User: The target is a DUF4265 domain-containing protein from Curtobacterium.

Target sequence: MSEYRQHPSRTAEWAGSSLVPTQSASDADTEVWFALPSDSGDVFWEALNAKTIGPDLVQVRAVPAWVYGVNYDDTVATVRSAEGSLVATSVSEHGNQATFRLWLGEDPDLAAAWRSIAGRYAQRGCLVDVISENLIALSCPVENAPLIRDLLIHEEQATALMWEDGTPASSVR

Starting minibinder: SAEHYVKALRRFLKKHPNVKGREPIKSIIEKLEKAETGKEIYKYLKMIHFILKAQGINLFKIILR

Co-folded model of the target and the binder:
């Protein structure tokens, strides 16, 4: 049996004084499933909210937490599984978004600060998906990615926060 | 708990014999295996993270799958 990673697909943005649901994600009408590569032999899946834009084509409407090379607003080709689920086969067009993930890990002080951390990046123009108190996914226009990366580098040095760039597909393990 | 991190890291080292810093990483994994708090676990994972990051290896792909 395949395992899956629960993704709430609750993308948020900054609205002056608080995080609010992202308006651009409100048109999501389905889920698309991504297979996550694994060296362990287990099969893991990530399901993301998406907008149907054609019979075999969806547009991503959540910030990916685990898959690499798939970003918010990407156009994704799909096939329907025997069970009726939409399964991603490829990214047909990128939506000009970069993806970062912040892992707060097992540290209770960082986990307790997750709202503040998510808020800071949202205030900088990131879309935010809070996967859990331990894992925050960020999306920003690719033109803003250098700034967000610089902020993450600084924060990593200052606060022990770990992060990654999820934008490009990567073969390194 | 630290057990799933330890298992993933040891599997990674076995599959990638050319990783630099193998002895420091193995030493930190032993400490990680004995860690009793989430703060200790995170500390040791961060130490491994920087060793791997310096050579372009992404810890997230190893432990967060």
């Amino acid at each position: 049996m395949s395992e899956y990673r629960q993704h709430p697909s609750r993308t948020a943005e900054w609205a002056g004084s608080s995080l609010v649901p992202t308006q651009s994600a409100s048109d999501a009408d389905t889920e698309v499933w991504f297979a996550l590569p694994s060296d362990s032999g287990d099969v893991f899946w990530e399901a993301l909210n998406a907008k149907t834009i054609g019979p075999d084509l969806v547009q991503v409407r959540a910030v990916p937490a685990w898959v690499y090379g798939v970003n918010y607003d990407d156009t994704v080709a799909t096939v329907r599984s025997a069970e009726g689920s939409l399964v991603a086969t490829s990214v047909s067009e990128h939506g000009n978004q970069a993806t970062f993930r912040l892992w707060l890990g097992e540290d209770p002080d960082l986990a307790a600060a997750w709202r503040s951390i998510a808020g800071r990046y949202a205030q900088r123009g990131c879309l935010v998906d809070v996967i859990s108190e331990n894992l925050i996914a960020l999306s920003c226009p690719v033109e803003n990615a250098p700034l967000i990366r610089d902020l993450l580098i600084h924060e990593e040095q200052a606060t022990a926060l770990m992060w990654e760039d999820g934008t490009p597909a990567s073969s390194v393990r | 708990s630290a057990e799933h991190y330890v298992k993933a890291l040891r599997r990674f080292l076995k599959k990638h014999p050319n990783v630099k810093g193998r002895e420091p990483i193995k030493s930190i994994i032993e400490k990680l295996e004995k860690a009793e708090t989430g703060k200790e676990i995170y500390k040791y994972l961060k130490m491994i993270h920087f060793i791997l990051k310096a050579q372009g290896i992404n810890l997230f792909k190893i432990i967060l799958r």

Advisor: Every structure and binding outcome here is predicted rather than measured.

User: The binder's Arg65 touches the target's Pro37 and hydrogen-bonds to its backbone, while its own backbone bonds to target Arg5. Is R65Q harmful or helpful to the complex?

Advisor: Neither; it is predicted to be roughly neutral. Gln65 keeps only the bond to Arg5, which suggests the Pro37 contacts are dispensable. The parent sequence, meaning the best design so far, stays unchanged.

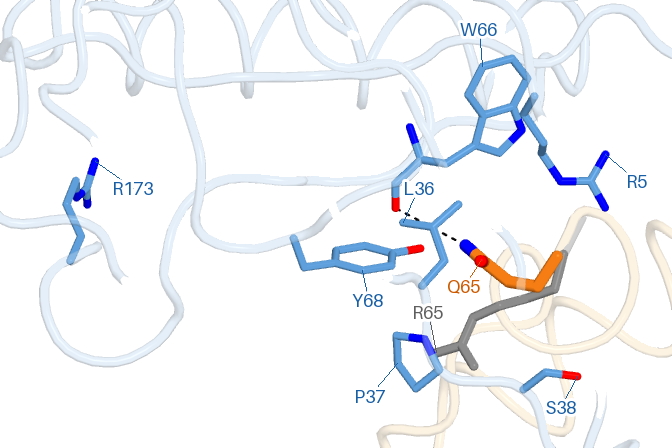
R65Q, with the old side chain gray, the new one orange and target residues, including Arg5 and Pro37, blue. Each close-up shows one of several predicted models, with close polar atoms joined by dashes; only those that persist from model to model count as bonds in the text.

User: Is the interaction likely to be reinforced by R65H, at the same loop position?

Advisor: No, it is likely left as is in the model. His65 gives up arginine's contacts and rests against target Trp66. The backbone of binder Leu64 takes over bonding to target Arg5, perhaps compensating.

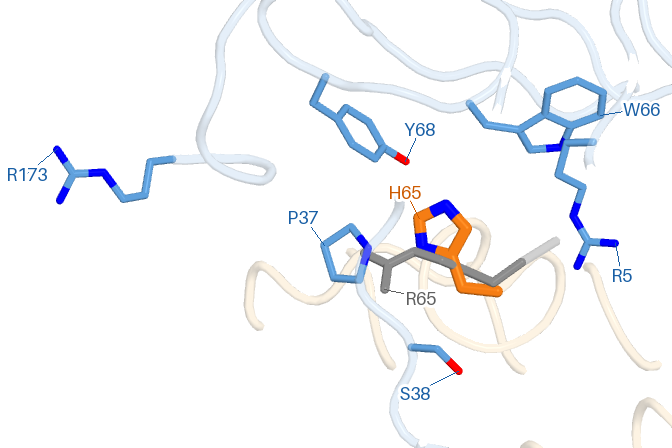
R65H near target Arg5, Pro37 and Trp66.

User: Leu45, in the binder's third helix, lies against target Trp103. Is the binder improved by L45V?

Advisor: It appears not; predicted binding worsens. Val45 still touches Trp103, but binder Lys61 and Leu64 each lose a hydrogen bond to the target. Valine branches close to the backbone and suits helices poorly, which may shift the fit.

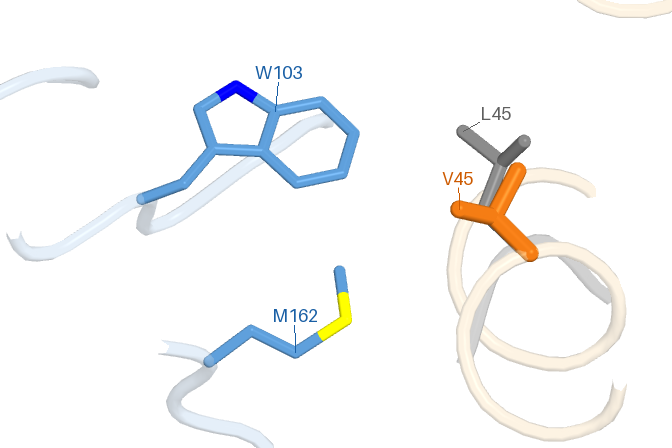
L45V beside target Trp103 and Met162.

User: Phe60, in the binder's fourth helix, nestles among target Arg101, Trp103, Met162, Trp163 and Glu164. Is F60W harmful or helpful?

Advisor: Harmful, by prediction. Trp60 reaches target Leu102 and Leu135 but leaves Met162 and Trp163, and binder Tyr42 loses touch with Trp103. The larger ring probably cannot sit as phenylalanine does.

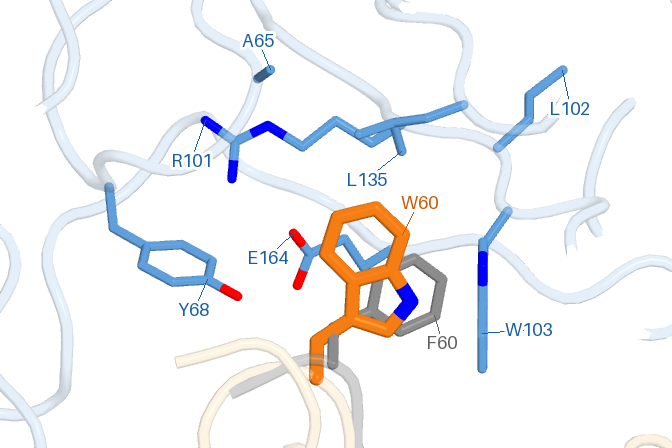
F60W among target Arg101, Leu102, Trp103 and Leu135.

User: Lys15, in the binder's first helix, forms a salt bridge with target Asp39 and bonds to its backbone. Is K15E likely to reinforce the interaction?

Advisor: No, predicted binding stays about level, even though Glu15 puts a negative charge near Asp39. A new salt bridge between binder Lys39 and target Asp107 may offset that, or the original pairing may matter little.

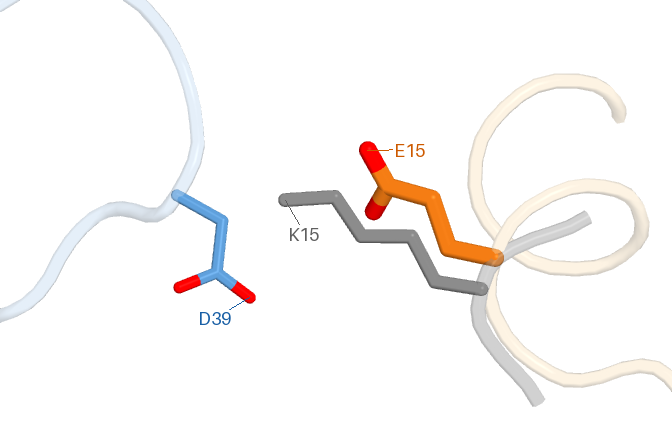
K15E beside target Asp39.

User: Is the binder improved by K15L instead?

Advisor: It appears not; the prediction hardly changes. Leu15 touches target Asp39 with neither salt bridge nor hydrogen bond. Together, these rounds suggest that this position needs no positive charge.

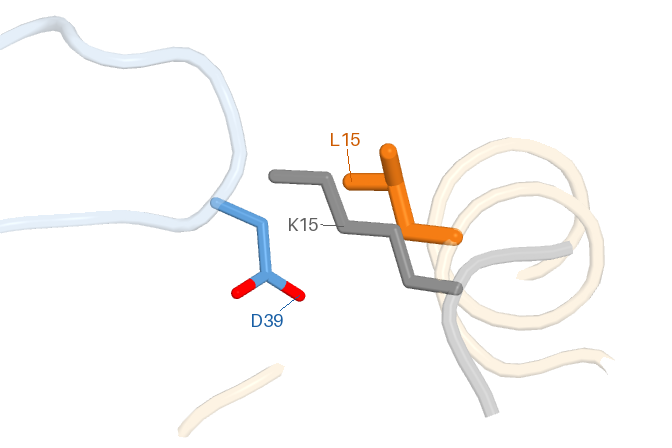
K15L beside target Asp39.

User: Back at the binder's Phe60, next to target Trp103 and Met162, is F60N harmful or helpful?

Advisor: Very harmful in the prediction, which finds no reliable placement for the binder. Small, polar asparagine presumably cannot cover the surface that the ring does.

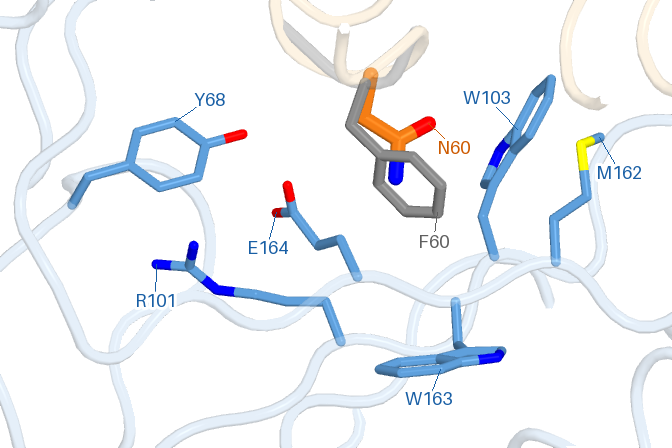
F60N overlaid on the parent's pose, near target Arg101, Trp103 and Met162.

User: Lys46, in the binder's third helix, touches target Ala160 and Met162 and bonds to the backbone of Glu156. Is K46I likely to reinforce the interaction?

Advisor: No, it is predicted to undermine it severely. The binding arrangement becomes uncertain, leaving no trustworthy contacts to explain why.

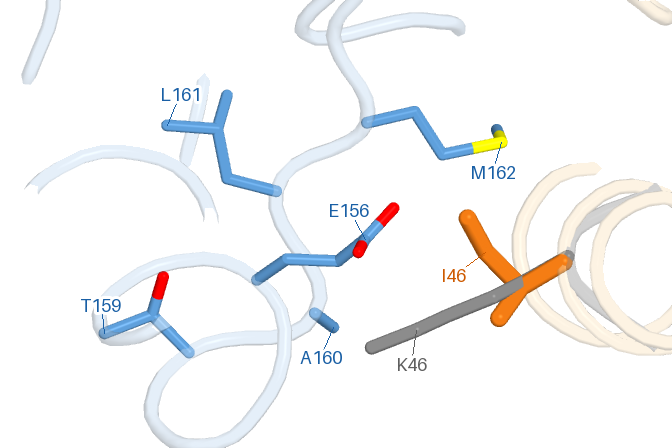
K46I overlaid on the parent's pose, near target Glu156, Ala160 and Met162.

User: Is the binder improved by F60I, which replaces the ring beside target Trp103 with a branched hydrocarbon?

Advisor: It appears not; predicted binding worsens, and the binder's position is uncertain. Hydrophobicity alone seems insufficient here, so the flat shape may matter.

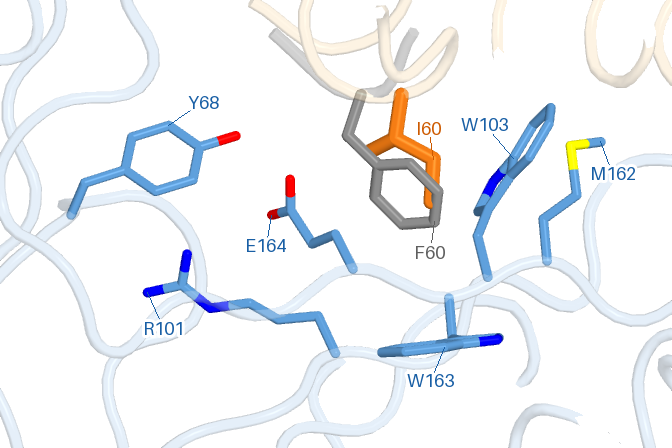
F60I among target Arg101, Trp103 and Met162.

User: Lys53, in the binder's third helix, makes a salt bridge with target Glu156. Is K53Y harmful or helpful?

Advisor: Strongly harmful in the model, with no dependable complex emerging. Losing the charge pair is a plausible cause, though tyrosine's bulk could also contribute.

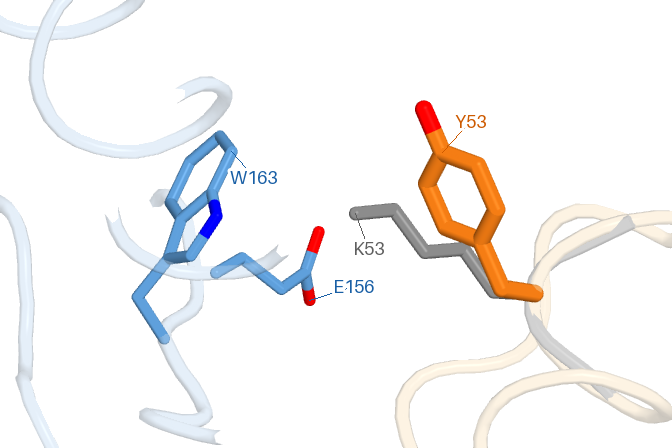
K53Y overlaid on the parent's pose, near target Glu156 and Trp163.

User: Is the interaction likely to be reinforced by L45A, shortening the leucine that meets target Trp103?

Advisor: No, it is expected to stay as is. Ala45 still reaches Trp103. Since helix-friendly alanine is tolerated and valine is not, shape or helix preference probably matters more here than size.

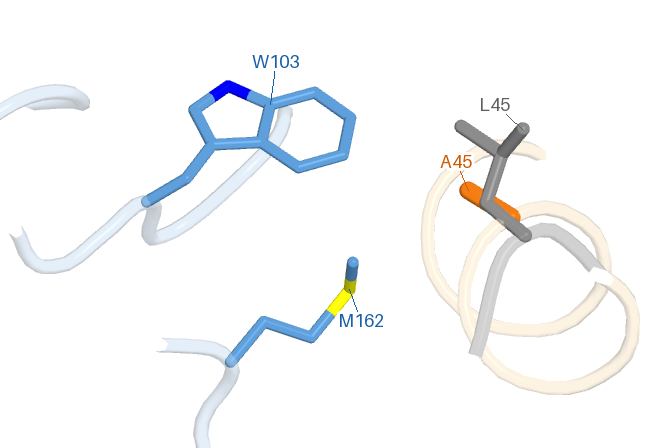
L45A beside target Trp103 and Met162.

User: Is the binder improved by K46V, at the lysine lying along target Ala160 and Met162?

Advisor: It appears so; predicted binding improves, and the swap enters the parent sequence. Val46 keeps both contacts but drops the bond to target Glu156. Binder Lys39 gains a salt bridge to target Asp107, while binder Tyr42 lets go of Ala160. A compact nonpolar group may suit this patch, but the contacts do not explain why the similar isoleucine fares so badly.

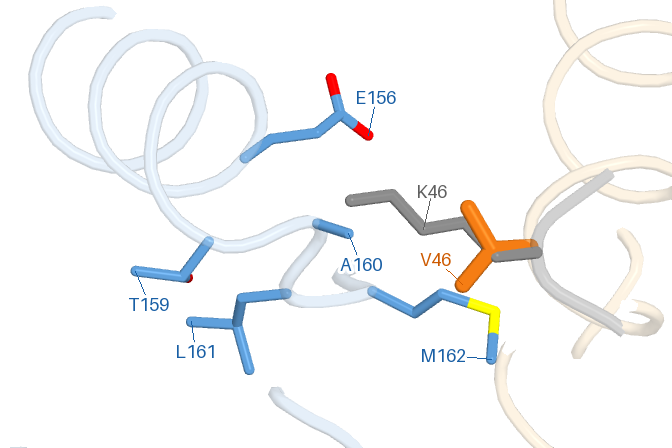
K46V near target Glu156, Ala160 and Met162.

User: Lys39, in the binder's third helix, now pairs with target Asp107 and Asp109 and touches Pro108. Is K39Q harmful or helpful?

Advisor: Harmful by a wide margin in the prediction, and the binder no longer docks convincingly. Neutral glutamine cannot form salt bridges, so this acidic stretch probably needs a positive partner.

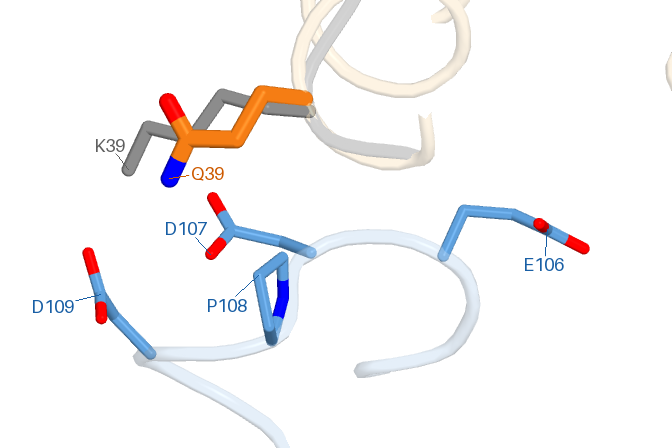
K39Q overlaid on the parent's pose, near target Asp107, Pro108 and Asp109.

User: Asn58, in a binder loop, hydrogen-bonds to target Tyr68 and Glu164. Is N58R likely to reinforce the interaction?

Advisor: Yes, the predicted gain is large, and the swap joins K46V in the parent sequence. Arg58 lies against target Tyr68, Ser170 and Ser171 and bonds to the backbones of Asp165, Pro168 and Ala169. Its long reach and multiple hydrogen-bond donors seem well matched to the carbonyls of this target loop.

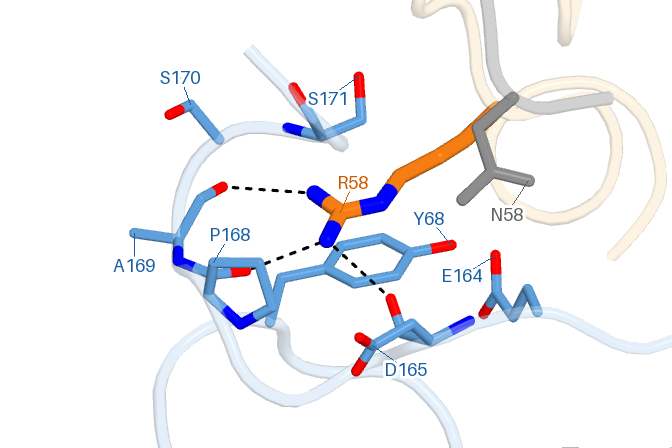
N58R among target Tyr68, Asp165, Pro168 and Ala169.

User: His49, in the binder's third helix, now touches target Met162 and bonds to the backbone of Trp163. Is the binder improved by H49Y?

Advisor: It appears so in the model, and the parent sequence takes this swap too. Tyr49 keeps those contacts and also touches and hydrogen-bonds to target Glu156, while binder Tyr42 and Val46 regain contact with target Ala160. The longer, hydroxyl-tipped side chain probably spans this site better.

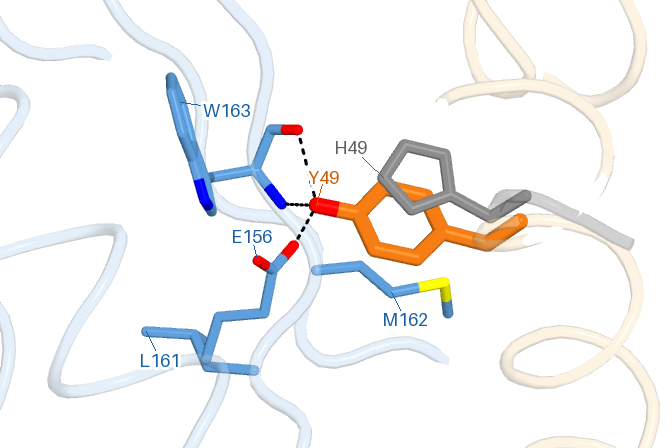
H49Y near target Glu156, Met162 and Trp163.

User: Leu64, in the binder's tail, touches target Trp103. Is L64F harmful or helpful?

Advisor: Harmful, as computed. Phe64 keeps Trp103 and adds target Trp66, and the backbone bond to target Arg5 passes from binder Arg65 to Phe64. The ring may displace the tail at a cost that outweighs the added contact.

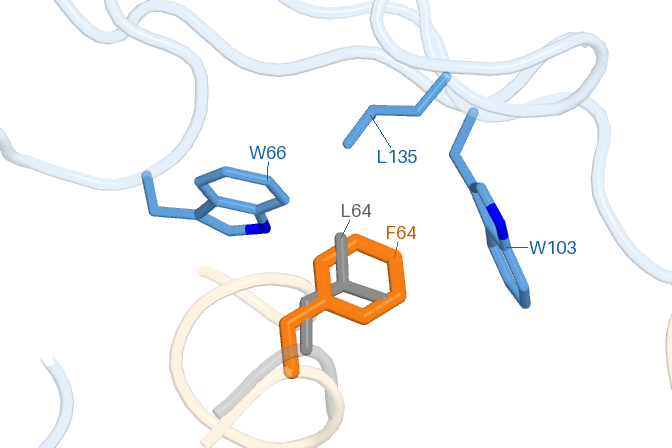
L64F near target Trp66 and Trp103.

User: The binder's Val46 rests on target Ala160 and Met162. Is V46F likely to reinforce the interaction?

Advisor: No, predicted binding is much the same, so valine stays. Phe46 keeps both contacts and reaches target Glu156, which binder Phe50 loses, possibly an even trade. Bulk alone therefore seems unlikely to explain the isoleucine result.

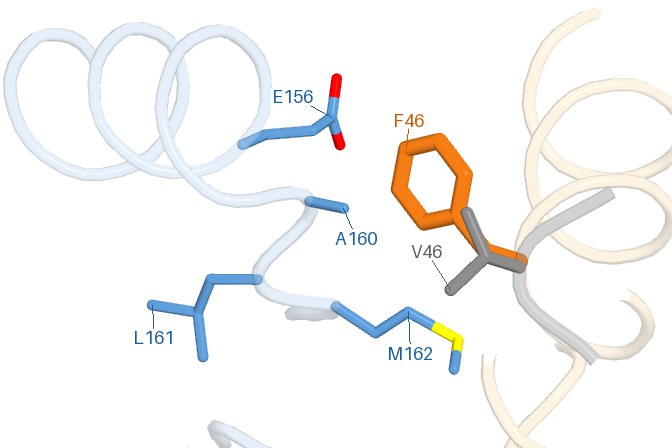
V46F near target Glu156, Ala160 and Met162.

User: Phe50, in the binder's third helix, leans on target Glu156. Is the binder improved by F50H?

Advisor: It appears not; predicted binding holds steady. His50 keeps that contact, suggesting that a more polar ring serves about equally well.

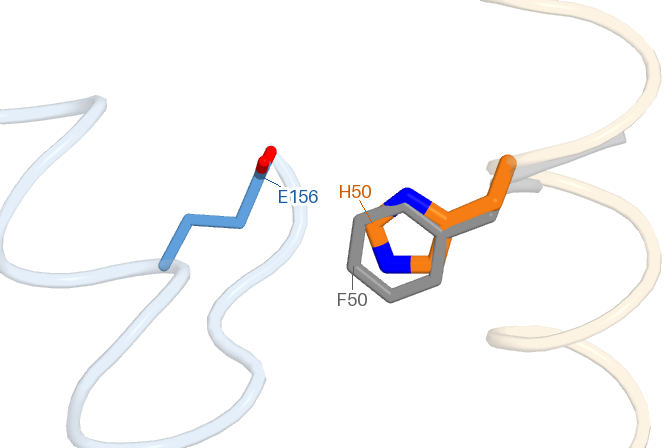
F50H beside target Glu156.

User: The binder's Phe60 still sits among target Arg101, Trp103, Met162, Trp163 and Glu164. Is F60H harmful or helpful?

Advisor: Harmful, according to the prediction. His60 loses Arg101 and Met162, and binder Tyr42 parts from Trp103. The smaller, more polar ring probably fills this site less well.

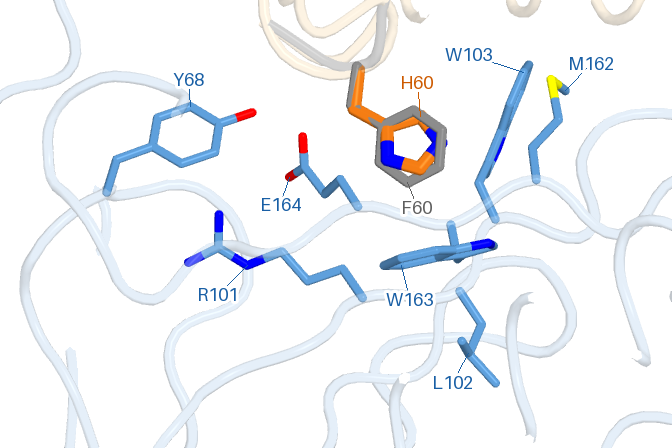
F60H among target Arg101, Trp103 and Met162.

User: Which design comes out best overall?

Advisor: The one carrying K46V, N58R and H49Y. It is predicted to bind far better than the starting design, with a confidently modelled interface.

Final sequence: SAEHYVKALRRFLKKHPNVKGREPIKSIIEKLEKAETGKEIYKYLVMIYFILKAQGIRLFKIILR

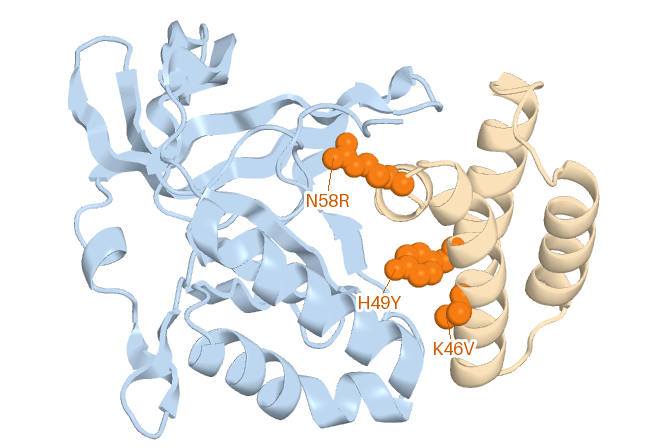
The final complex, with the target pale blue, the binder pale orange and the changed side chains as orange spheres.

User: What does this target want from a binder?

Advisor: The predictions favor a nonpolar center over the target's Trp103 and Met162, with polar anchors around it. At that center, binder Phe60 outperforms every replacement tried, and binder Tyr42 makes broad contact, though no swap tests it. Around it, they favor arginine at binder position 58 to grip the target's loop backbone, tyrosine at 49 to link target Glu156 and Trp163, and valine or phenylalanine at 46 against target Ala160 and Met162. They also favor keeping binder Lys39 and Lys53 opposite the target's acidic residues.

Binder positions 15, 50 and 65 tolerate the swaps tried, and 45 accepts leucine or alanine. The predictions argue against replacing Phe60, removing the charge at 39 or 53, and placing valine at 45, isoleucine at 46 or phenylalanine at 64.